Scientist: The target is a STAS domain-containing protein from Methylophaga.

Target sequence: MNVTINDIEFGESLSIAQVGKLYGQLLTSIADEKAINLDLSQIERVDTAAIQLLYSFQRDAAAQGLVIIWSNPSKVFCDAVDILDVPAFYRAL

Starting binder: SSPAQRREIARVFREMRADYERRTAEKYDRLEATTDPEEARRLEAELVAMFNEHRLEAMAYLRRARQ

The two are predicted to dock like this:
Amino acid sequence: MNVTINDIEFGESLSIAQVGKLYGQLLTSIADEKAINLDLSQIERVDTAAIQLLYSFQRDAAAQGLVIIWSNPSKVFCDAVDILDVPAFYRAL
Amino acid sequence: SSPAQRREIARVFREMRADYERRTAEKYDRLEATTDPEEARRLEAELVAMFNEHRLEAMAYLRRARQ
Repeated sequence: MNVTINDIEFGESLSIAQVGKLYGQLLTSIADEKAINLDLSQIERVDTAAIQLLYSFQRDAAAQGLVIIWSNPSKVFCDAVDILDVPAFYRAL
Repeated sequence: SSPAQRREIARVFREMRADYERRTAEKYDRLEATTDPEEARRLEAELVAMFNEHRLEAMAYLRRARQ
């Protein structure tokens, strides 16, 4: 099975700047019809606005058939998602 | 989608990505540099709006290109 996956790793901070940078990478992955793996394991700081932008993008990408895998989310990331009450992330996790 | 269709989408998305990065780069730099909470809040709101606007435009294009 030759499934091509783009592995994208966040550092320690999930900010709108990081999501903006990631957005460019996600656009190229959509164009190439590659699955995307987001490694969330190192996240120690989260902007709520950044989570909301990621969620919006994930919804749109899913509508276009792009597979986004949300891998190894840190406790900090999971807690932030819980506070924001964004159930689509839970179904994707 | 066909190989030709994928290449055209990739070309358009590269152009859209470059435009987004050009329009937002200074604002991201200023957001990271500012110590003024009011300016930070304003810049964040502007960047969020720009992100959503560009994302919606890109997805609308993609929807049309794949029909």

Colleague: Every structure and change in binding discussed here comes from computation rather than measurement.

Scientist: What does Ser1Thr do, in the loop at the binder's N-terminus?

Colleague: The modelled interface is essentially unchanged. Serine hydrogen-bonds to target Glu33, while threonine only grazes it, suggesting that this bond matters little. The starting design remains the running best.

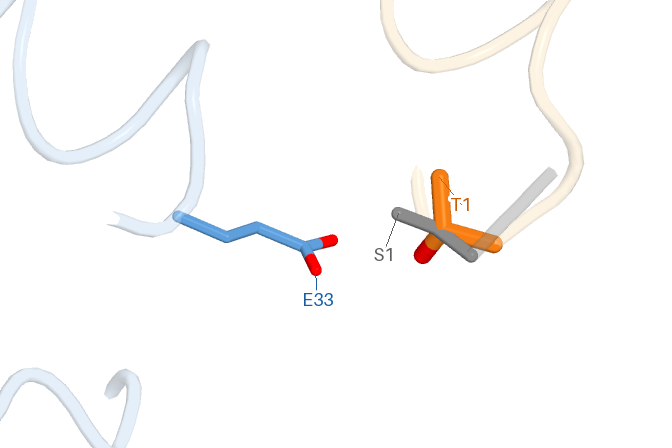
Ser1Thr beside target Glu33, with the old side chain gray, the new one orange and target residues blue. The close-ups each come from a single predicted structure, whose polar contacts are dashed; the description keeps to bonds found in a majority of the models.

Scientist: And Phe13Ile, in the binder's first helix?

Colleague: The modelled interface improves, making this the running best. Isoleucine keeps the contact with target Leu27 and trades Ile30 for Ala31. Binder Arg14 gains a salt bridge to target Asp32, though contacts with target Glu33 and Gly20 are lost. Either the altered packing or the new bridge could contribute.

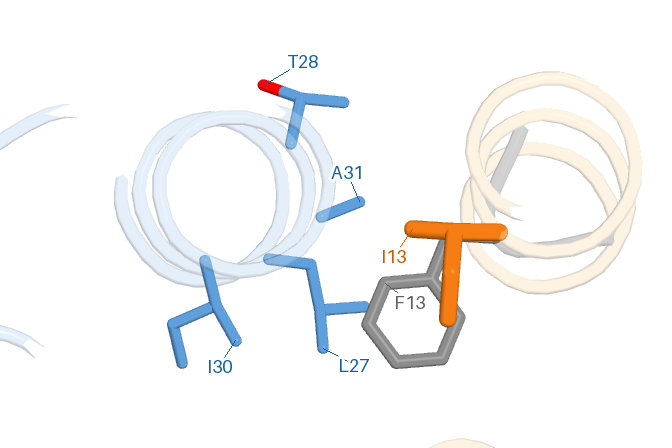
Phe13Ile with target Leu27, Thr28, Ile30 and Ala31.

Scientist: What about Asn52Gly, Arg55Lys and Leu62Phe, all in the second helix?

Colleague: The modelled interface deteriorates sharply. Lysine keeps arginine's salt bridge to target Asp60 but loses its packing against Phe57 and a hydrogen bond with Tyr23. Phe62 adds contacts with target Ile30 and Ala31, while glycine may loosen the helix. Their effects can't be separated here.

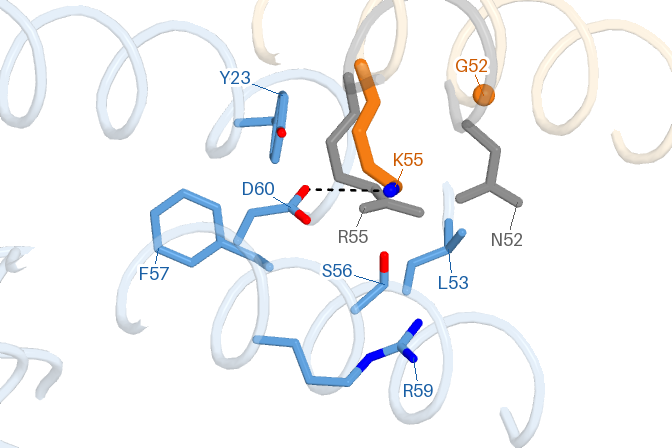
Arg55Lys and Asn52Gly with target Tyr23, Leu53, Ser56, Phe57 and Asp60.

Scientist: How does Tyr20Phe in the first helix fare alongside Asn52Gly and Arg55Val?

Colleague: Again the modelled interface deteriorates greatly. The binder can't be placed reliably, so its new contacts are unknown. Tyr20 rests on target Tyr23 in the running best, and valine cannot reproduce Arg55's salt bridge, but no single cause is isolated.

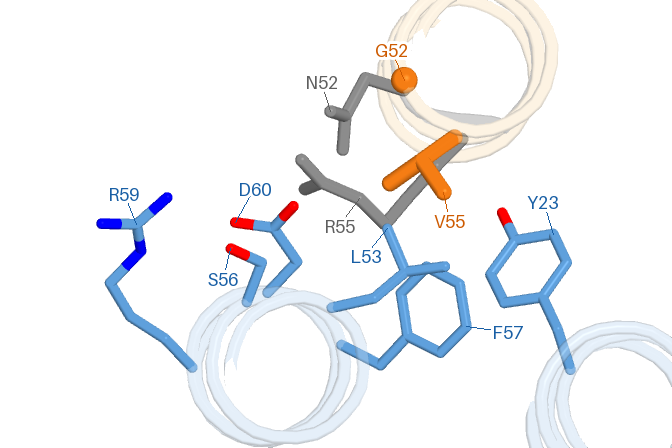
Arg55Val and Asn52Gly with target Tyr23, Leu53, Phe57 and Asp60.

Scientist: Suppose Arg55Val comes with Tyr28Phe, in the first helix?

Colleague: That pair brings a large deterioration in the modelled interface, with no dependable binding arrangement. Tyr28, which lies against target Ala17, loses only a hydroxyl. Position 55 loses both reach and charge, so it seems the likelier cause.

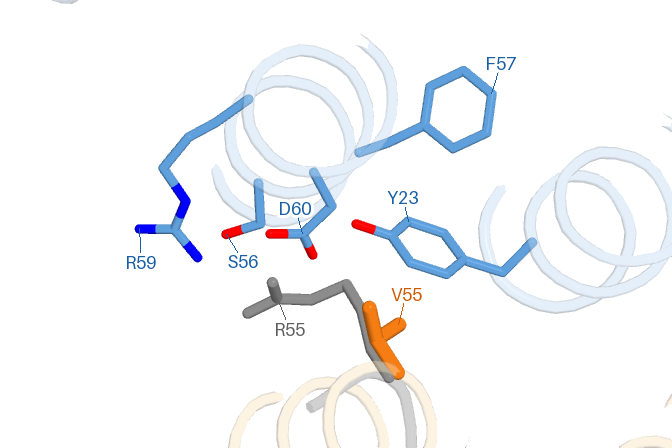
Arg55Val with target Tyr23, Ser56, Phe57, Arg59 and Asp60.

Scientist: What happens with Ile13Tyr plus Val48Trp and His54Tyr in the second helix?

Colleague: The modelled interface deteriorates badly. Trp48 reaches beyond target Leu53 to Ile16 and Ala49, and Tyr13 keeps isoleucine's partners. However, Tyr54 lacks histidine's hydrogen bonding to target Tyr23, and binder Arg14 loses its salt bridge. The added bulk may disturb the fit.

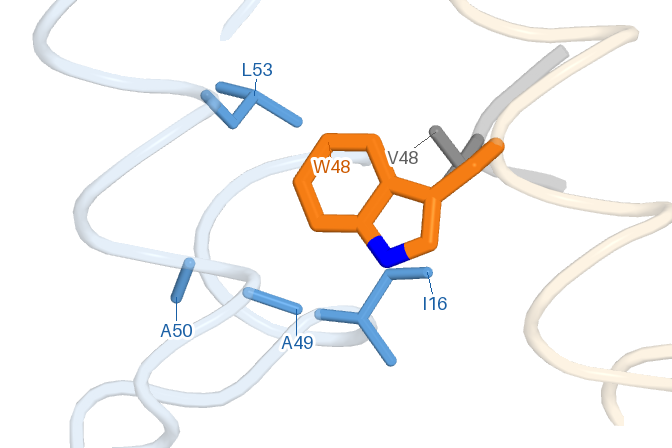
Val48Trp with target Ile16, Ala49, Ala50 and Leu53.

Scientist: And Glu21Tyr in the first helix, with Asn52Glu and Met59Ile in the second?

Colleague: Here the modelled interface deteriorates severely, leaving the binder's position uncertain. Beforehand, Met59 leans on target Asp60, while Glu21 and Asn52 only brush target Gly24 and Leu53, respectively. Those contacts don't explain so large a loss.

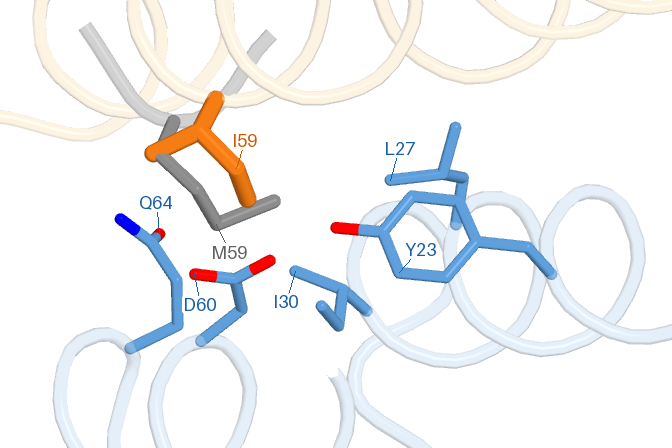
Met59Ile with target Tyr23, Leu27, Ile30, Asp60 and Gln64.

Scientist: What about the reversal Ile13Phe, together with Arg17Gln one helical turn along?

Colleague: The modelled interface improves, and this becomes the running best. Phe13 touches the same target residues as isoleucine. Where Arg17 lies against target Gly24 and Thr28, glutamine hydrogen-bonds to the backbone of Gly20 and Gly24. Glycines leave backbone accessible, which plausibly suits an amide. Arg17Gln is now the only difference from the start, supporting its role.

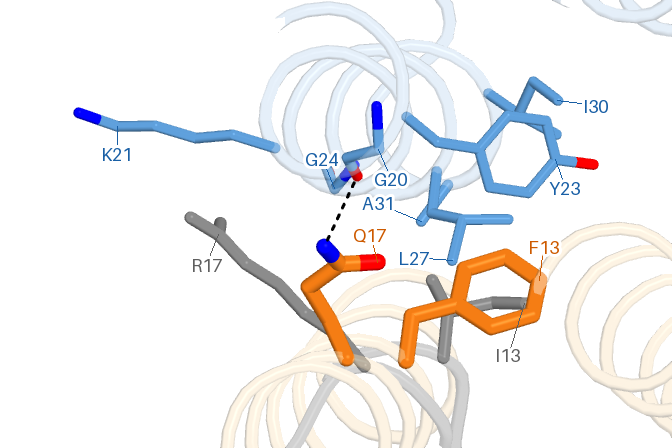
Arg17Gln and Ile13Phe with target Gly20, Gly24, Leu27 and Ala31.

Scientist: How does Gln17Met compare?

Colleague: With methionine, the modelled interface deteriorates. It nestles against target Tyr23 and Gly24 but cannot make glutamine's hydrogen bonds to the backbone. This spot appears to favor a neutral hydrogen-bonding group over packing alone, and Gln17 stays.

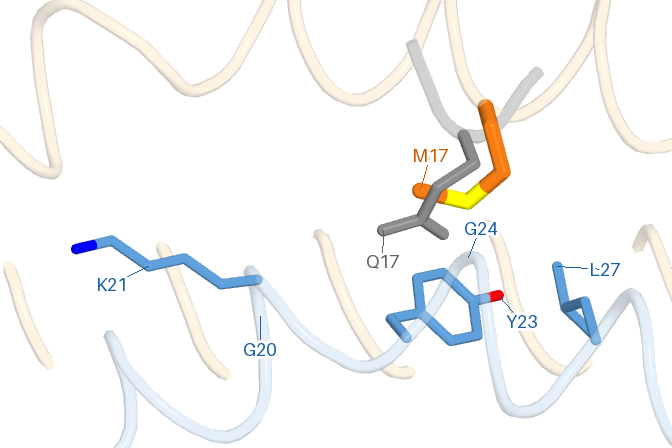
Gln17Met with target Gly20, Tyr23 and Gly24.

Scientist: And Arg14Ile, also in the first helix?

Colleague: The modelled interface holds steady, so the mutation isn't kept. Arg14 has no lasting target contact in the running best, and isoleucine merely skims target Thr28, so little is lost or gained.

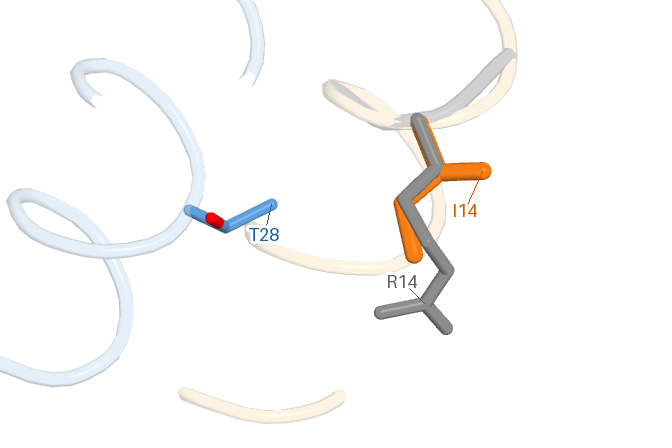
Arg14Ile beside target Thr28.

Scientist: What does Phe13Tyr do by itself?

Colleague: It leaves the modelled interface much as it is. The ring stays on target Leu27 and exchanges Ala31 for Ile30. This nonpolar patch seems to tolerate the hydroxyl without benefiting from it. Phe13 remains.

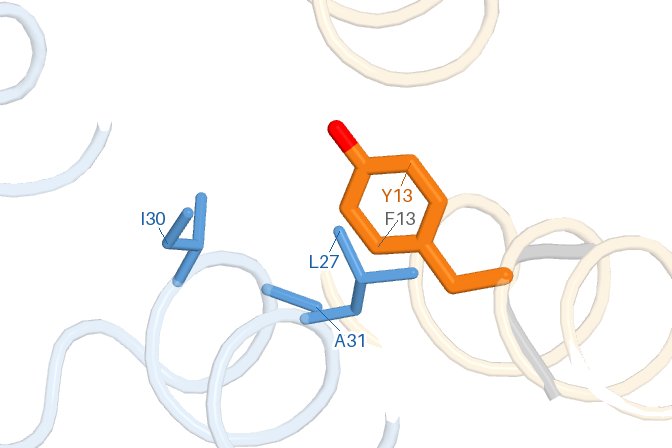
Phe13Tyr with target Leu27, Ile30 and Ala31.

Scientist: How about Ala10Met in the first helix, with Phe51Asp and Arg66His in the second?

Colleague: The modelled interface deteriorates steeply. Met10 gains packing against target Ala31, but Asp51 loses phenylalanine's contacts with target Val19 and Gly20 and puts a charge beside Tyr23 and Leu53, which is probably costly. His66 also gives up arginine's hydrogen bonds to target Gln64 and the Ile30 backbone. Either loss could matter.

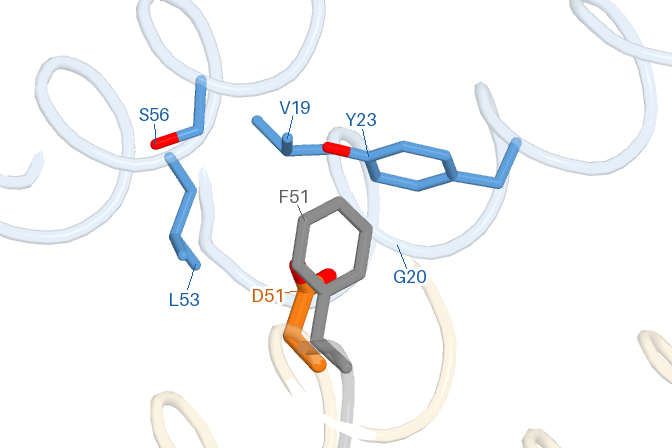
Phe51Asp with target Val19, Gly20, Tyr23 and Leu53.

Scientist: What happens with Tyr28Phe alone?

Colleague: There is no appreciable change in the modelled interface, and Tyr28 stays. Phenylalanine still covers target Ile16 and Ala17, so tyrosine's hydrogen bond to the Ile16 backbone looks dispensable. That points to Arg55Val as the problem in the earlier pair, although the surrounding sequence differs a little.

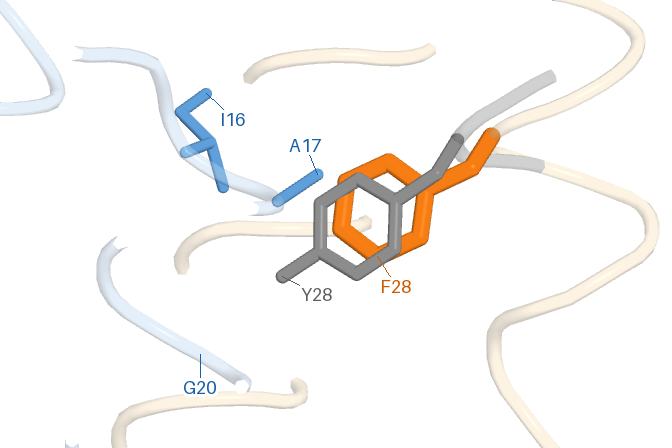
Tyr28Phe with target Ile16, Ala17 and Gly20.

Scientist: And the combination of Ser1Glu, Gln17Phe and Tyr20His?

Colleague: The modelled interface deteriorates by a wide margin. Glu1 replaces a hydrogen bond to target Glu33 with a nearby like charge. Phe17 still touches target Gly24 but lacks glutamine's backbone bonds, and His20 loses tyrosine's contact with target Gly20. Each could contribute.

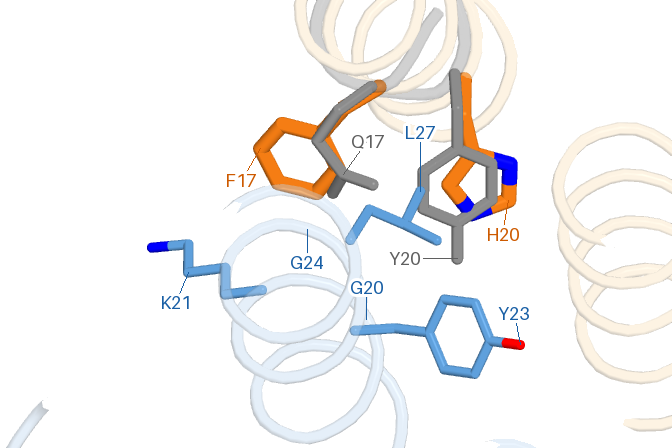
Gln17Phe and Tyr20His with target Gly20, Tyr23 and Gly24.

Scientist: What about Phe51Leu, Leu56Tyr and Leu62Val, along the second helix?

Colleague: Together they improve the modelled interface, and all three enter the running best. Leu51 keeps target Gly20, Tyr23 and Leu53 while swapping Val19 for Phe57. Val62 touches target Gln64 as leucine does, and position 56 has no persistent contact either way. Binder Arg55 gains contact with target Phe57 and a hydrogen bond to the Ser56 backbone. The helix may sit better, but no single mutation earns the credit.

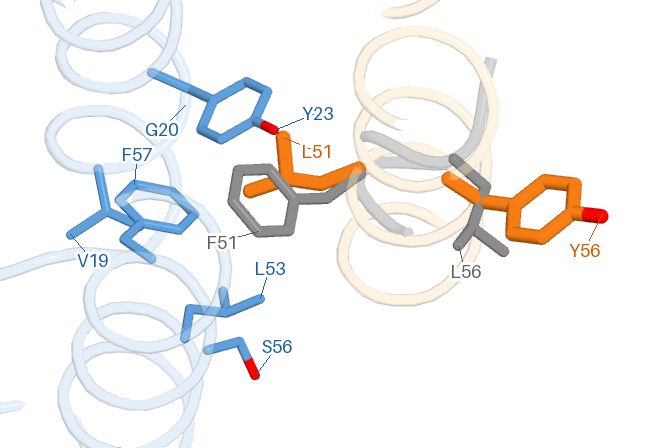
Phe51Leu and Leu56Tyr with target Val19, Gly20, Tyr23, Leu53 and Phe57.

Scientist: How does a design with Ser1Tyr, first-helix Arg6Met and Arg55Leu fare?

Colleague: Its modelled interface deteriorates drastically, and no trustworthy complex emerges. In the running best, Ser1 and Arg6 meet the target's acidic Asp32 and Glu33 patch, and Arg55 pairs with target Asp60. Removing positive charges facing these acids is a plausible cause.

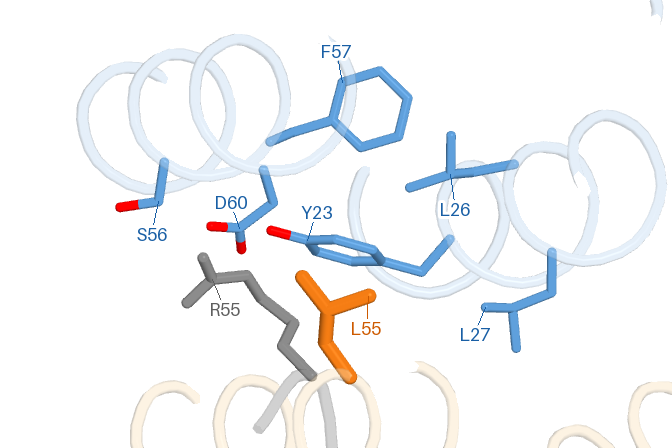
Arg55Leu with target Tyr23, Ser56, Phe57 and Asp60.

Scientist: And Asn52Gly on its own?

Colleague: The modelled interface deteriorates greatly, with no reliable placement of the binder. Asn52 hardly reaches target Leu53, so contacts don't explain this. Glycine's flexibility may destabilize the helix carrying binder Leu51 and Arg55. The earlier designs containing Asn52Gly therefore say little about their other mutations.

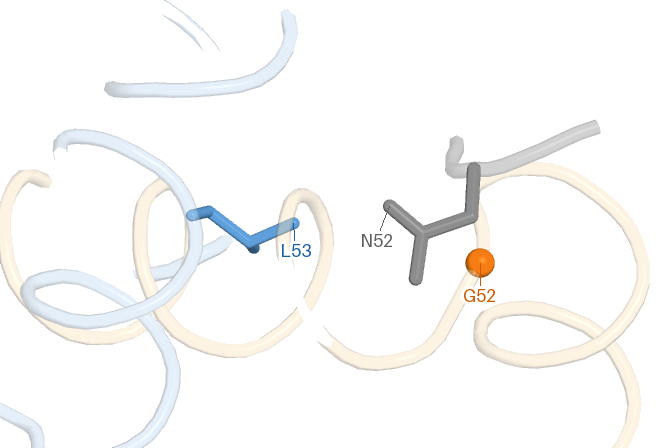
Asn52Gly near target Leu53, with the variant laid onto the earlier design's pose.

Scientist: What does Met59Gln do, further along that helix?

Colleague: The modelled interface comes out about level, so Met59 stays. Glutamine keeps the contact with target Asp60, loses Ile30 and adds a hydrogen bond to Tyr23, while binder Val48 loses target Leu53. The gains and losses may cancel.

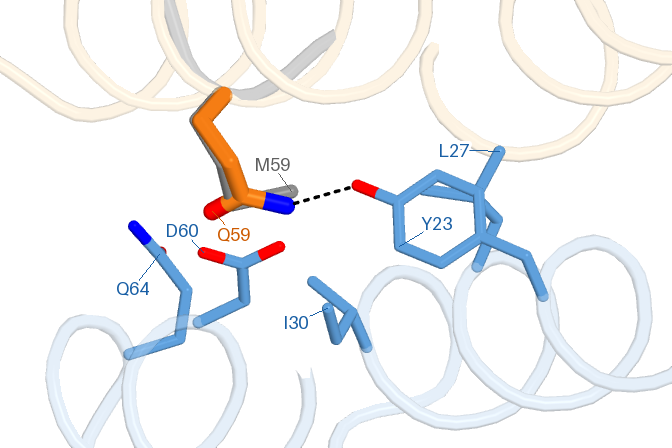
Met59Gln with target Tyr23, Ile30 and Asp60.

Scientist: Which design is best overall?

Colleague: The one carrying Arg17Gln, Phe51Leu, Leu56Tyr and Leu62Val. Its modelled interface improves greatly on the start and is predicted with confidence.

Final binder: SSPAQRREIARVFREMQADYERRTAEKYDRLEATTDPEEARRLEAELVAMLNEHRYEAMAYVRRARQ

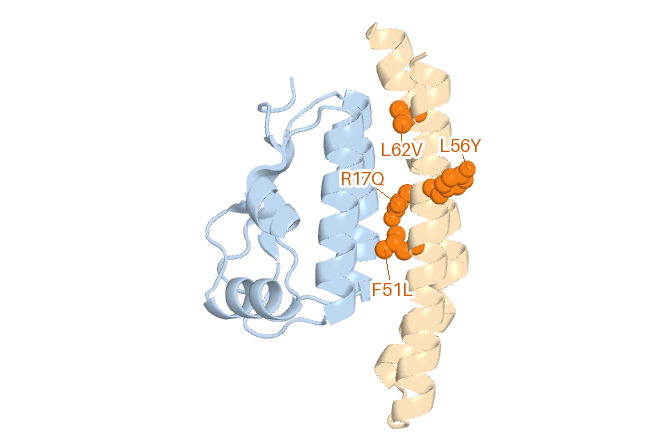
The whole final complex, with the target pale blue, the binder pale orange and side chains that differ from the start as orange spheres.

Scientist: So what does this target want from a binder?

Colleague: On the binder's first helix, the predictions favor glutamine at 17, bonding to the backbone of target Gly20 and Gly24. They favor a hydrophobic or aromatic side chain at 13 against target Leu27, and accept either tyrosine or phenylalanine at 28 over target Ile16 and Ala17.

On the second helix, they favor a nonpolar residue at 51 against target Tyr23 and Leu53, and arginine at 55, lying along target Tyr23 and Phe57 and pairing with Asp60. The best design also retains His54 against target Tyr23 and Arg66 bridging to target Glu33, though none of these four positions is tested alone.

The clearest things to avoid are glycine at 52, despite that position's minimal contact, and trading the amide at 17 for a nonpolar group. Combined mutations also argue, less directly, against replacing Arg55, putting a charge at 51 or adding several bulky rings at once.